Editing a minibinder against sporulation protein YqfC

The target is sporulation protein YqfC from Monoglobus.

Target sequence: MSKNKPSRKRDNQNNQPSLKEKLADAIDISKNVMLGVPLVTMVGDRELTIENYVGIIEYGEDIIRIKCKAVNVSITGKNLELKTMTDEFLYITGRFKCFSYEY

Starting minibinder: MSEEEEDLSLKLDAEKGTLTITFENFRGNKITFKPFPPFKEVLKKAGIENIDDEEYKELAKDYEDIIFEIFKKEMKKRKS

Predicted complex (target, then binder):
């Protein structure tokens, strides 16, 4: 929490703990306490597995939206398919364009 | 400033809080990841308040950079 970082050269007063450092610390702390969130595994831009999902909000050949505990997952692309759906995971294939976390 | 955004890029929609990964030529290996904490929650936990639009944009970019670094680190961790 000290001050006086000589390596800093900004017109502003950036001698104190930077907002970026505060951001990084907050991200790190939040990551360590996240439980029950979806776990996503991708193999290239063609295969995707999601664990710990809640349900399917929307699906089509161009978009699949998935409800999860604290976030929704949106996948867009072409020829999207739900190849496997069990209580534990979803297995999706296609040509992925975008993957989004929607809070 | 990014190294080489050949196969994917990461973008925060700071207004909606949506975090998007776009694939343009991704032929990479298998990657596994979990959600990152939302930008707005991170700001709140960090105690960052009463900032103007320029500071908000700078923090959004900092968030993107931090998340992207974490994501790249996860890509290097090949767990069998």
């Amino acid at each position: 929490m000290s001050k006086n970082k000589p390596s800093r050269k900004r017109d502003n007063q950036n001698n104190q703990p930077s907002l970026k450092e505060k951001l990084a610390d907050a991200i790190d702390i939040s990551k360590n306490v996240m439980l029950g969130v979806p776990l996503v595994t991708m193999v290239g831009d063609r295969e995707l597995t999601i664990e710990n999902y809640v349900g399917i909000i929307e699906y089509g050949e161009d978009i699949i939206r998935i409800k999860c505990k604290a976030v929704n997952v949106s996948i867009t692309g072409k020829n999207l398919e739900l190849k496997t759906m069990t209580d534990e995971f979803l297995y999706i294939t296609g040509r992925f364009k975008c993957f989004s976390y929607e809070y | 400033m990014s190294e080489e955004e050949e196969d994917l890029s990461l973008k925060l929609d700071a207004e909606k809080g949506t975090l998007t990964i776009t694939f343009e030529n991704f032929r990479g290996n298998k990657i596994t990841f979990k959600p990152f904490p939302p930008f707005k929650e991170v700001l709140k936990k960090a105690g960052i308040e009463n900032i103007d639009d320029e500071e908000y944009k700078e923090l959004a970019k900092d968030y993107e950079d931090i998340i992207f670094e974490i994501f790249k680190k996860e890509m290097k961790k090949r767990k069998s």

Every structure and binding outcome here is a computed prediction, with no laboratory measurement behind it.

1. Q: Asp62, in the binder's second helix, rests against target Lys20. Does D62E reduce predicted binding? A: No, predicted binding holds. The longer Glu62 keeps the contact and adds a salt bridge to Lys20, which may be too exposed to water to count for much. The starting design remains the baseline, the best design so far.

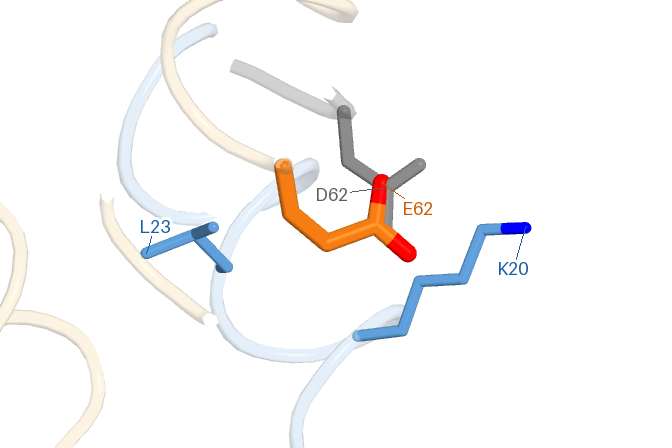
D62E beside target Lys20 and Leu23, with the old side chain gray, the new one orange and target residues blue. The close-ups each come from a single predicted structure, whose polar contacts are dashed; a bond that most other predictions lack is treated as absent in the text.

2. Q: Phe33, in the binder's third strand, shares a backbone hydrogen bond with target Val40 and packs against Val40, Met42, Phe99 and Tyr101. Is the F33Y variant predicted to bind less well than the baseline? A: No, just as well in the model. Tyr33 keeps everything but the Tyr101 contact, while binder Gly17 gains a backbone bond to target Tyr103. The extra hydroxyl seems tolerated but unrewarded, so Phe33 stays.

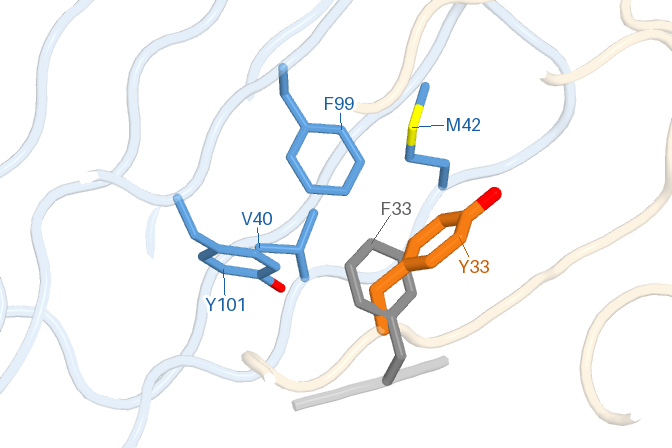
F33Y with target Val40, Met42, Phe99 and Tyr101.

3. Q: Asp65, in the binder's second helix, has no lasting contact with the target. Can the D65E variant out-bind the baseline in the prediction? A: No, it is a computed tie. Glu65 reaches far enough to form a salt bridge with target Lys20, but the cost of shedding water may cancel the attraction. The edit is not kept.

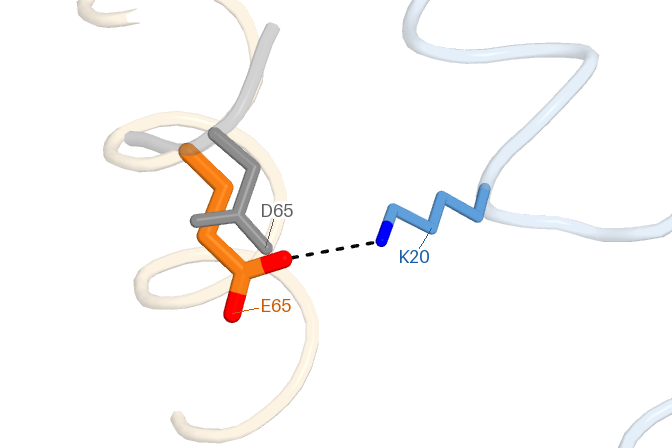
D65E near target Lys20.

4. Q: Thr20, in the binder's second strand, touches target Cys98 and hydrogen-bonds to Ser100. Before T20Q goes on an order sheet, is it expected to hurt binding? A: No, it is predicted to be essentially neutral. Gln20 still touches Cys98, though the Ser100 bond disappears, as does binder Thr22's contact with Cys98. Neither appears essential. Thr20 stays.

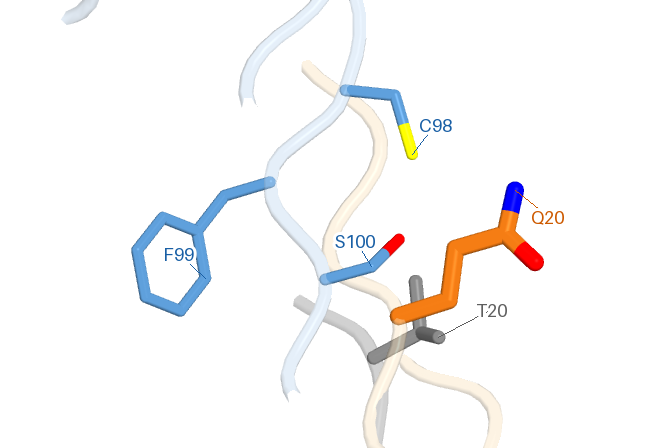
T20Q with target Cys98, Phe99 and Ser100.

5. Q: Lys30, in the binder's third strand, lies against target Thr41 and Val43. After K30W, does the modelled binder hold the target more or less avidly? A: Apparently neither; predicted binding looks unchanged. Trp30 meets the same two residues, suggesting that this surface offers a large ring little beyond what lysine's carbon chain already covers. The baseline stands.

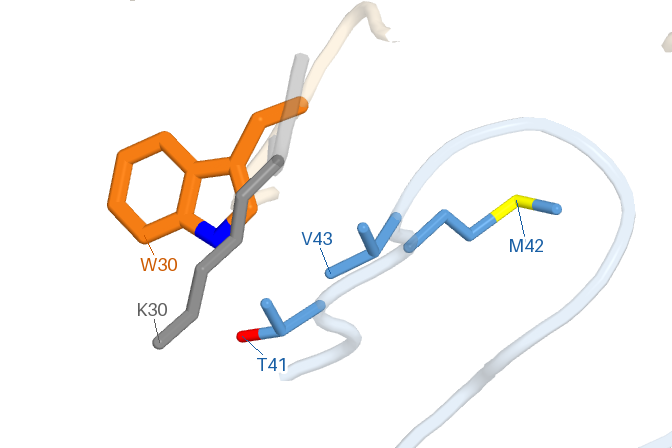
K30W with target Thr41, Met42 and Val43.

6. Q: In the loop after the binder's third strand, Lys34 touches target Val37 and Leu39, and Phe36 makes a backbone hydrogen bond to target Tyr103. Is the K34Y plus F36P variant a stronger or weaker predicted binder than the baseline? A: Stronger, by prediction. Tyr34 leans on Leu39 but lets go of Val37, while Pro36 keeps the Tyr103 bond and adds packing against target Tyr101. Proline may stiffen the loop in a useful shape, and tyrosine may cover a hydrophobic patch better than lysine, though the credit cannot be divided. Both edits enter the baseline.

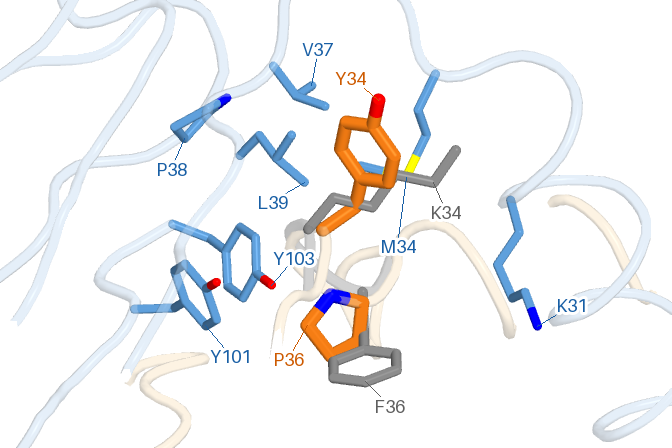
K34Y and F36P with target Lys31, Met34, Val37, Pro38, Leu39, Tyr101 and Tyr103.

7. Q: Gly17, in the binder's second strand, only grazes target Tyr101 and Tyr103, while binder Asp62 rests on target Lys20. Does G17A with D62L reduce predicted binding? A: Yes, predicted binding falls. Ala17 packs against Tyr103 and bonds to its backbone, and Leu62 trades Lys20 for target Leu19 and Leu23. Other contacts appear, including a salt bridge from binder Glu69 to Lys20, but binder Pro36, Val42 and Ala46 lose their respective contacts with target Tyr101, Leu23 and Lys22. The pair may nudge the partners into a poorer fit. Neither edit is kept.

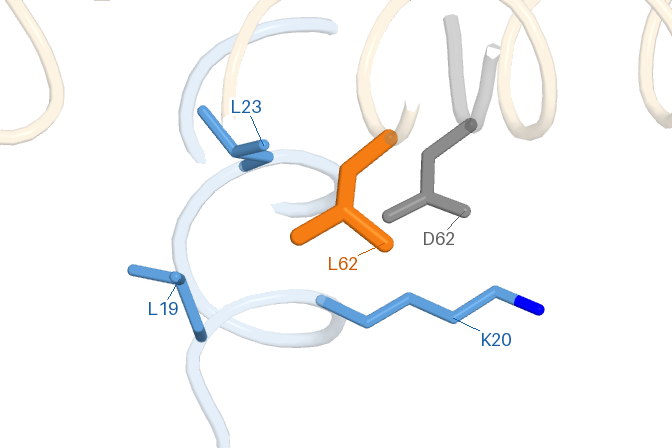
D62L with target Leu19, Lys20 and Leu23.

8. Q: Ile21, in the binder's second strand, packs against target Phe99 and pairs with its backbone, while binder Tyr34 leans on target Leu39. Is the I21D plus Y34V variant predicted to bind less well than the baseline? A: Yes, far less well in the model. Asp21 keeps the backbone bond but loses the packing, and Val34 merely brushes target Pro38, Leu39 and Tyr101. Binder Phe33 gains a backbone bond to Tyr101. A charge beside a hydrophobic ring is a plausible culprit, although the smaller side chain at 34 may share the blame. Both edits are dropped.

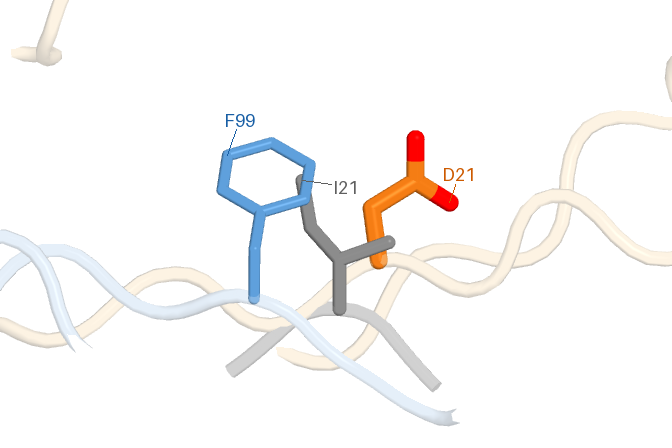
I21D beside target Phe99.

9. Q: Binder Gly17 lightly touches target Tyr101 and Tyr103, and binder Pro36 packs on the first and bonds through its backbone to the second. Can the G17I plus P36W variant out-bind the baseline in the prediction? A: No, it is predicted to fall far short. The model finds no reliable arrangement of the complex, so new contacts cannot be read. Two bulky additions near the same tyrosines could crowd the site, and losing proline could loosen the loop, but these are guesses. The baseline stands.

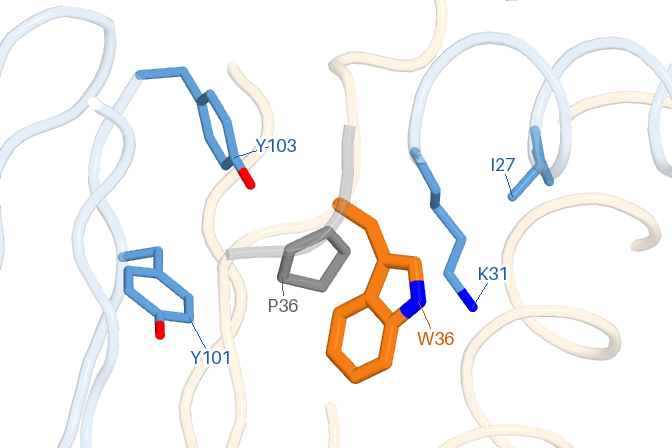
P36W with target Ile27, Lys31, Tyr101 and Tyr103.

10. Q: Leu19, in the binder's second strand, packs against target Tyr101 and pairs with its backbone, while Leu43, in the binder's first helix, scarcely reaches target Leu23. Before ordering L19R with L43F, should we expect binding to suffer? A: Yes, predicted binding suffers badly. The variant has no dependable docked position, so contacts cannot explain the loss. Arginine may bring a charge into hydrophobic surroundings, or phenylalanine may disturb the binder's own packing. Neither edit is kept.

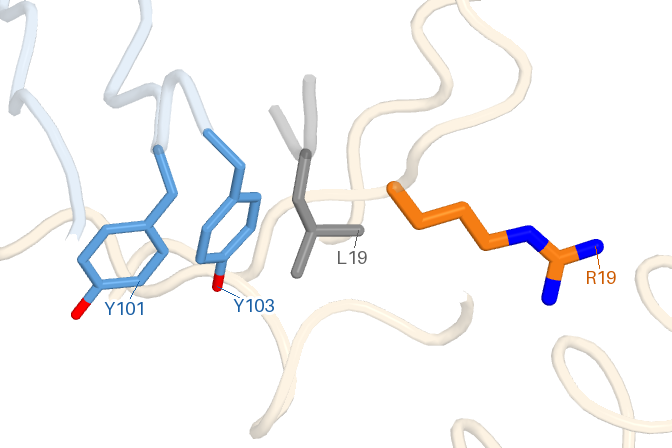
L19R with target Tyr101 and Tyr103, the variant laid onto the baseline's pose.

11. Q: Binder Phe33 still pairs with the backbone of target Val40 and packs against Val40, Met42, Phe99 and Tyr101. After F33L, does the modelled binder hold the target more or less avidly? A: More avidly, the prediction suggests. Leu33 keeps the backbone bond but packs only on Met42. Elsewhere, binder Arg78 reaches target Val43, and binder Phe26 loses target Asp45. The contacts do not readily explain the gain; perhaps leucine lets the strands settle together more comfortably than either phenylalanine or tyrosine does. F33L joins the baseline.

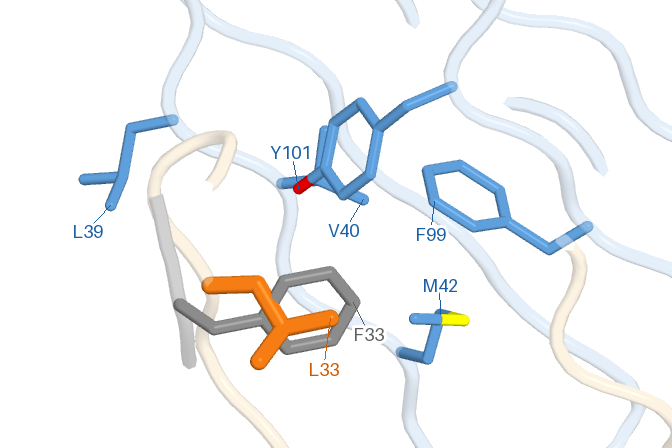
F33L with target Leu39, Val40, Met42, Phe99 and Tyr101.

12. Q: Asn29, in the loop before the binder's third strand, shares a backbone bond with target Gly44, and Tyr63, in the binder's second helix, packs against target Ile27. Is the N29W plus Y63H variant a stronger or weaker predicted binder than the baseline? A: Weaker, as computed. Both new residues keep those contacts, and binder Phe39 gains target Leu23, but binder Thr18, Lys30 and Ile67 lose target Glu102, Thr41 and Ile27, respectively. The more polar histidine may cover Ile27 less well, or tryptophan may suit the loop less well than asparagine. Both edits are dropped.

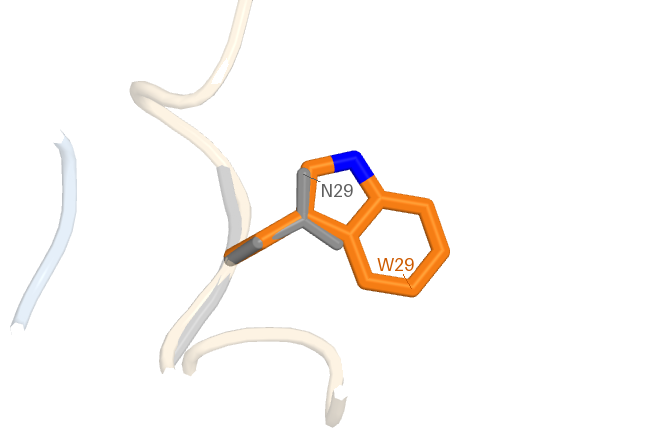
N29W, with no target residue close enough to be drawn.

13. Q: Binder Ile51, in a loop, makes no steady contact with the target, and Ile70, in the second helix, just brushes target Ile27 and Lys31. Does I51A with I70D reduce predicted binding? A: No, it holds in the model. Ala51 stays clear of the target, while Asp70 forms a salt bridge with Lys31. Binder Pro37, Lys45 and Leu59 pick up target Lys31, Ala26 and Leu23, respectively. These peripheral gains may be small, or offset by the loss of two isoleucines. The baseline is unchanged.

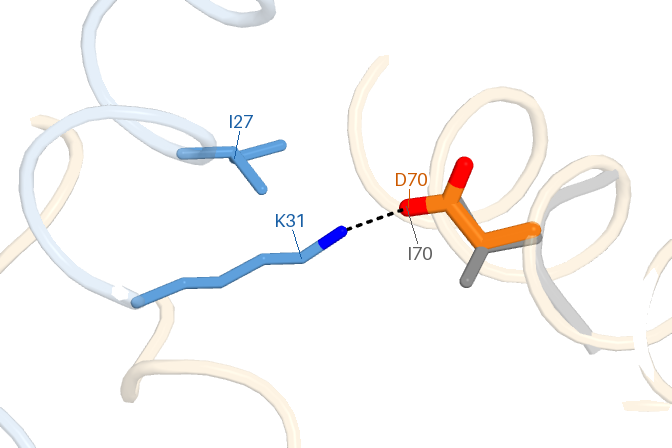
I70D with target Ile27 and Lys31.

14. Q: Binder Ile21 meets target Phe99 through both its backbone and its side chain. Is the I21L variant predicted to bind less well than the baseline? A: No, it is expected to bind just as well. Leu21 preserves both interactions. Set beside the aspartate variant of trial 8, this suggests that hydrophobic character matters more here than exact branching. Ile21 stays.

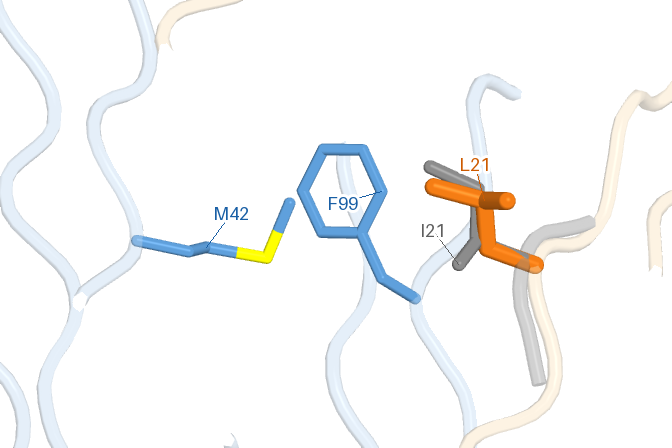
I21L with target Met42 and Phe99.

15. Q: Binder Leu19 pairs with the backbone of target Tyr101, and Ile66, in the binder's second helix, packs against target Ala24 and Ile27. Can the L19I plus I66L variant out-bind the baseline in the prediction? A: No, the two tie in the model. Ile19 keeps the backbone bond and touches target Tyr103, while Leu66 adds target Leu23 to its partners. Both swaps preserve size and hydrophobicity, which probably explains the small effect. Neither is carried forward.

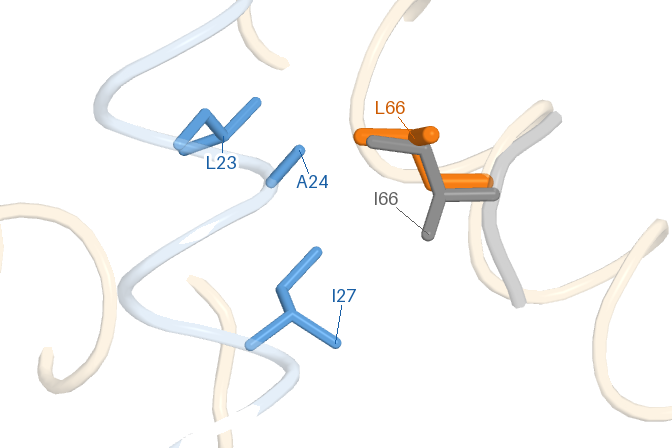
I66L with target Leu23, Ala24 and Ile27.

16. Q: Phe26, in the loop after the binder's second strand, rests on target Gly44, and Ile31, in the third strand, packs against target Met42 and pairs with its backbone. Before F26M with I31L is ordered, is the pair expected to hurt binding? A: No, it is actually predicted to help. Met26 and Leu31 keep the same partners, while binder Lys30 and Arg78 lose touch with target Val43. The contacts leave the gain unexplained, though more adaptable side chains might fit better around Met42 and Gly44. The two edits enter the baseline together, their separate effects unknown.

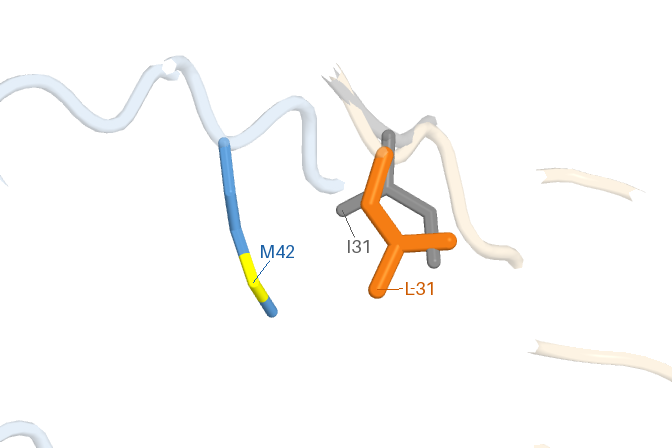
I31L beside target Met42.

17. Q: Binder Leu31 packs on target Met42 and pairs with its backbone, while binder Pro35, in the loop after the third strand, nestles among target Val37, Pro38, Val71 and Tyr101. After L31F with P35N, does the modelled binder hold the target more or less avidly? A: Much less avidly, by prediction. Phe31 keeps both Met42 interactions. Asn35 hydrogen-bonds to target Tyr103 and the Pro38 backbone but no longer packs on Pro38 or Val71. Despite a few new contacts elsewhere, binder Phe23 loses its packing against target Asp45, Phe96 and Lys97. The new ring may displace Phe23, and asparagine may be a poor substitute for proline in a hydrophobic nook. Neither edit is kept.

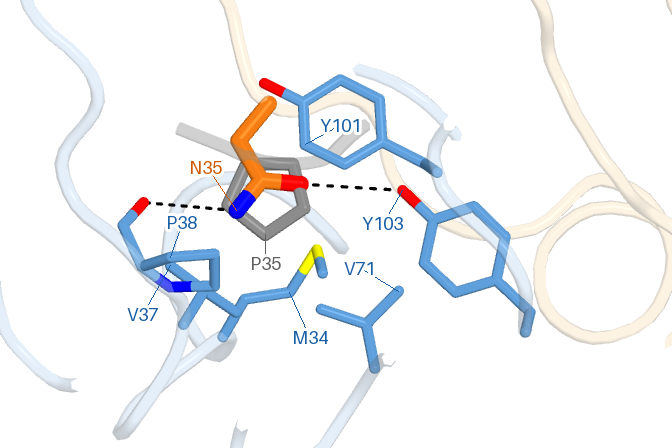
P35N with target Met34, Val37, Pro38, Val71, Tyr101 and Tyr103.

The best design overall comes from trial 16 and carries F26M, I31L, F33L, K34Y and F36P. It is predicted to bind far better than the starting design, with a confidently modelled interface.

Final minibinder: MSEEEEDLSLKLDAEKGTLTITFENMRGNKLTLYPPPPFKEVLKKAGIENIDDEEYKELAKDYEDIIFEIFKKEMKKRKS

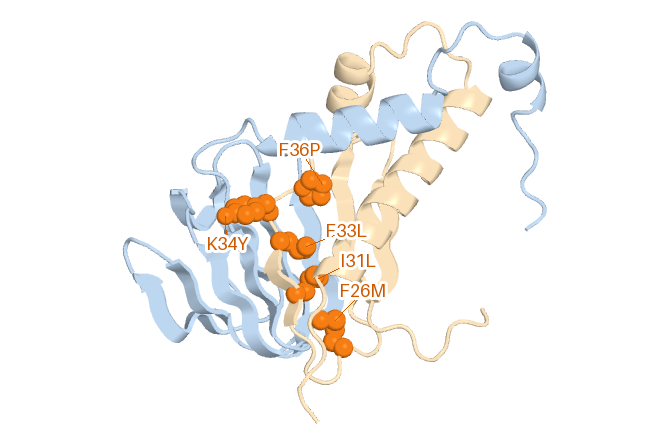
The final complex, with the target pale blue, the binder pale orange and side chains that differ from the start as orange spheres.

So what does this target want? The predictions favor a binder that pairs with two target strands: binder residues 19, 21 and 23 bond to the backbones of target Tyr101, Phe99 and Lys97, while 31 and 33 bond to Met42 and Val40. Leucine or isoleucine suits binder positions 19 and 21. Phe23, never edited, spreads across target Met42, Asp45 and Phe96 through Phe99. Leucine is favored over the aromatics tried at 33, and Met26 and Leu31 are favored as a pair.

In the binder's loop, the predictions favor Tyr34, Pro35 and Pro36 against target Val37, Leu39, Val71 and Tyr101. Hydrophobic side chains on the binder's helices, including Val42, Tyr63, Ile66 and Ile67, complete the modelled interface by covering the target helix around Leu23 and Ile27.

The predictions discourage charges at binder positions 19 and 21, larger residues at 17, an aromatic at 31, and replacing Pro35 or Pro36, although each warning comes from paired edits. Extra salt bridges to target Lys20 or Lys31 bring no predicted gain. What the models appear to reward is a comfortable hydrophobic fit around intact strand pairing, even when that means fewer contacts.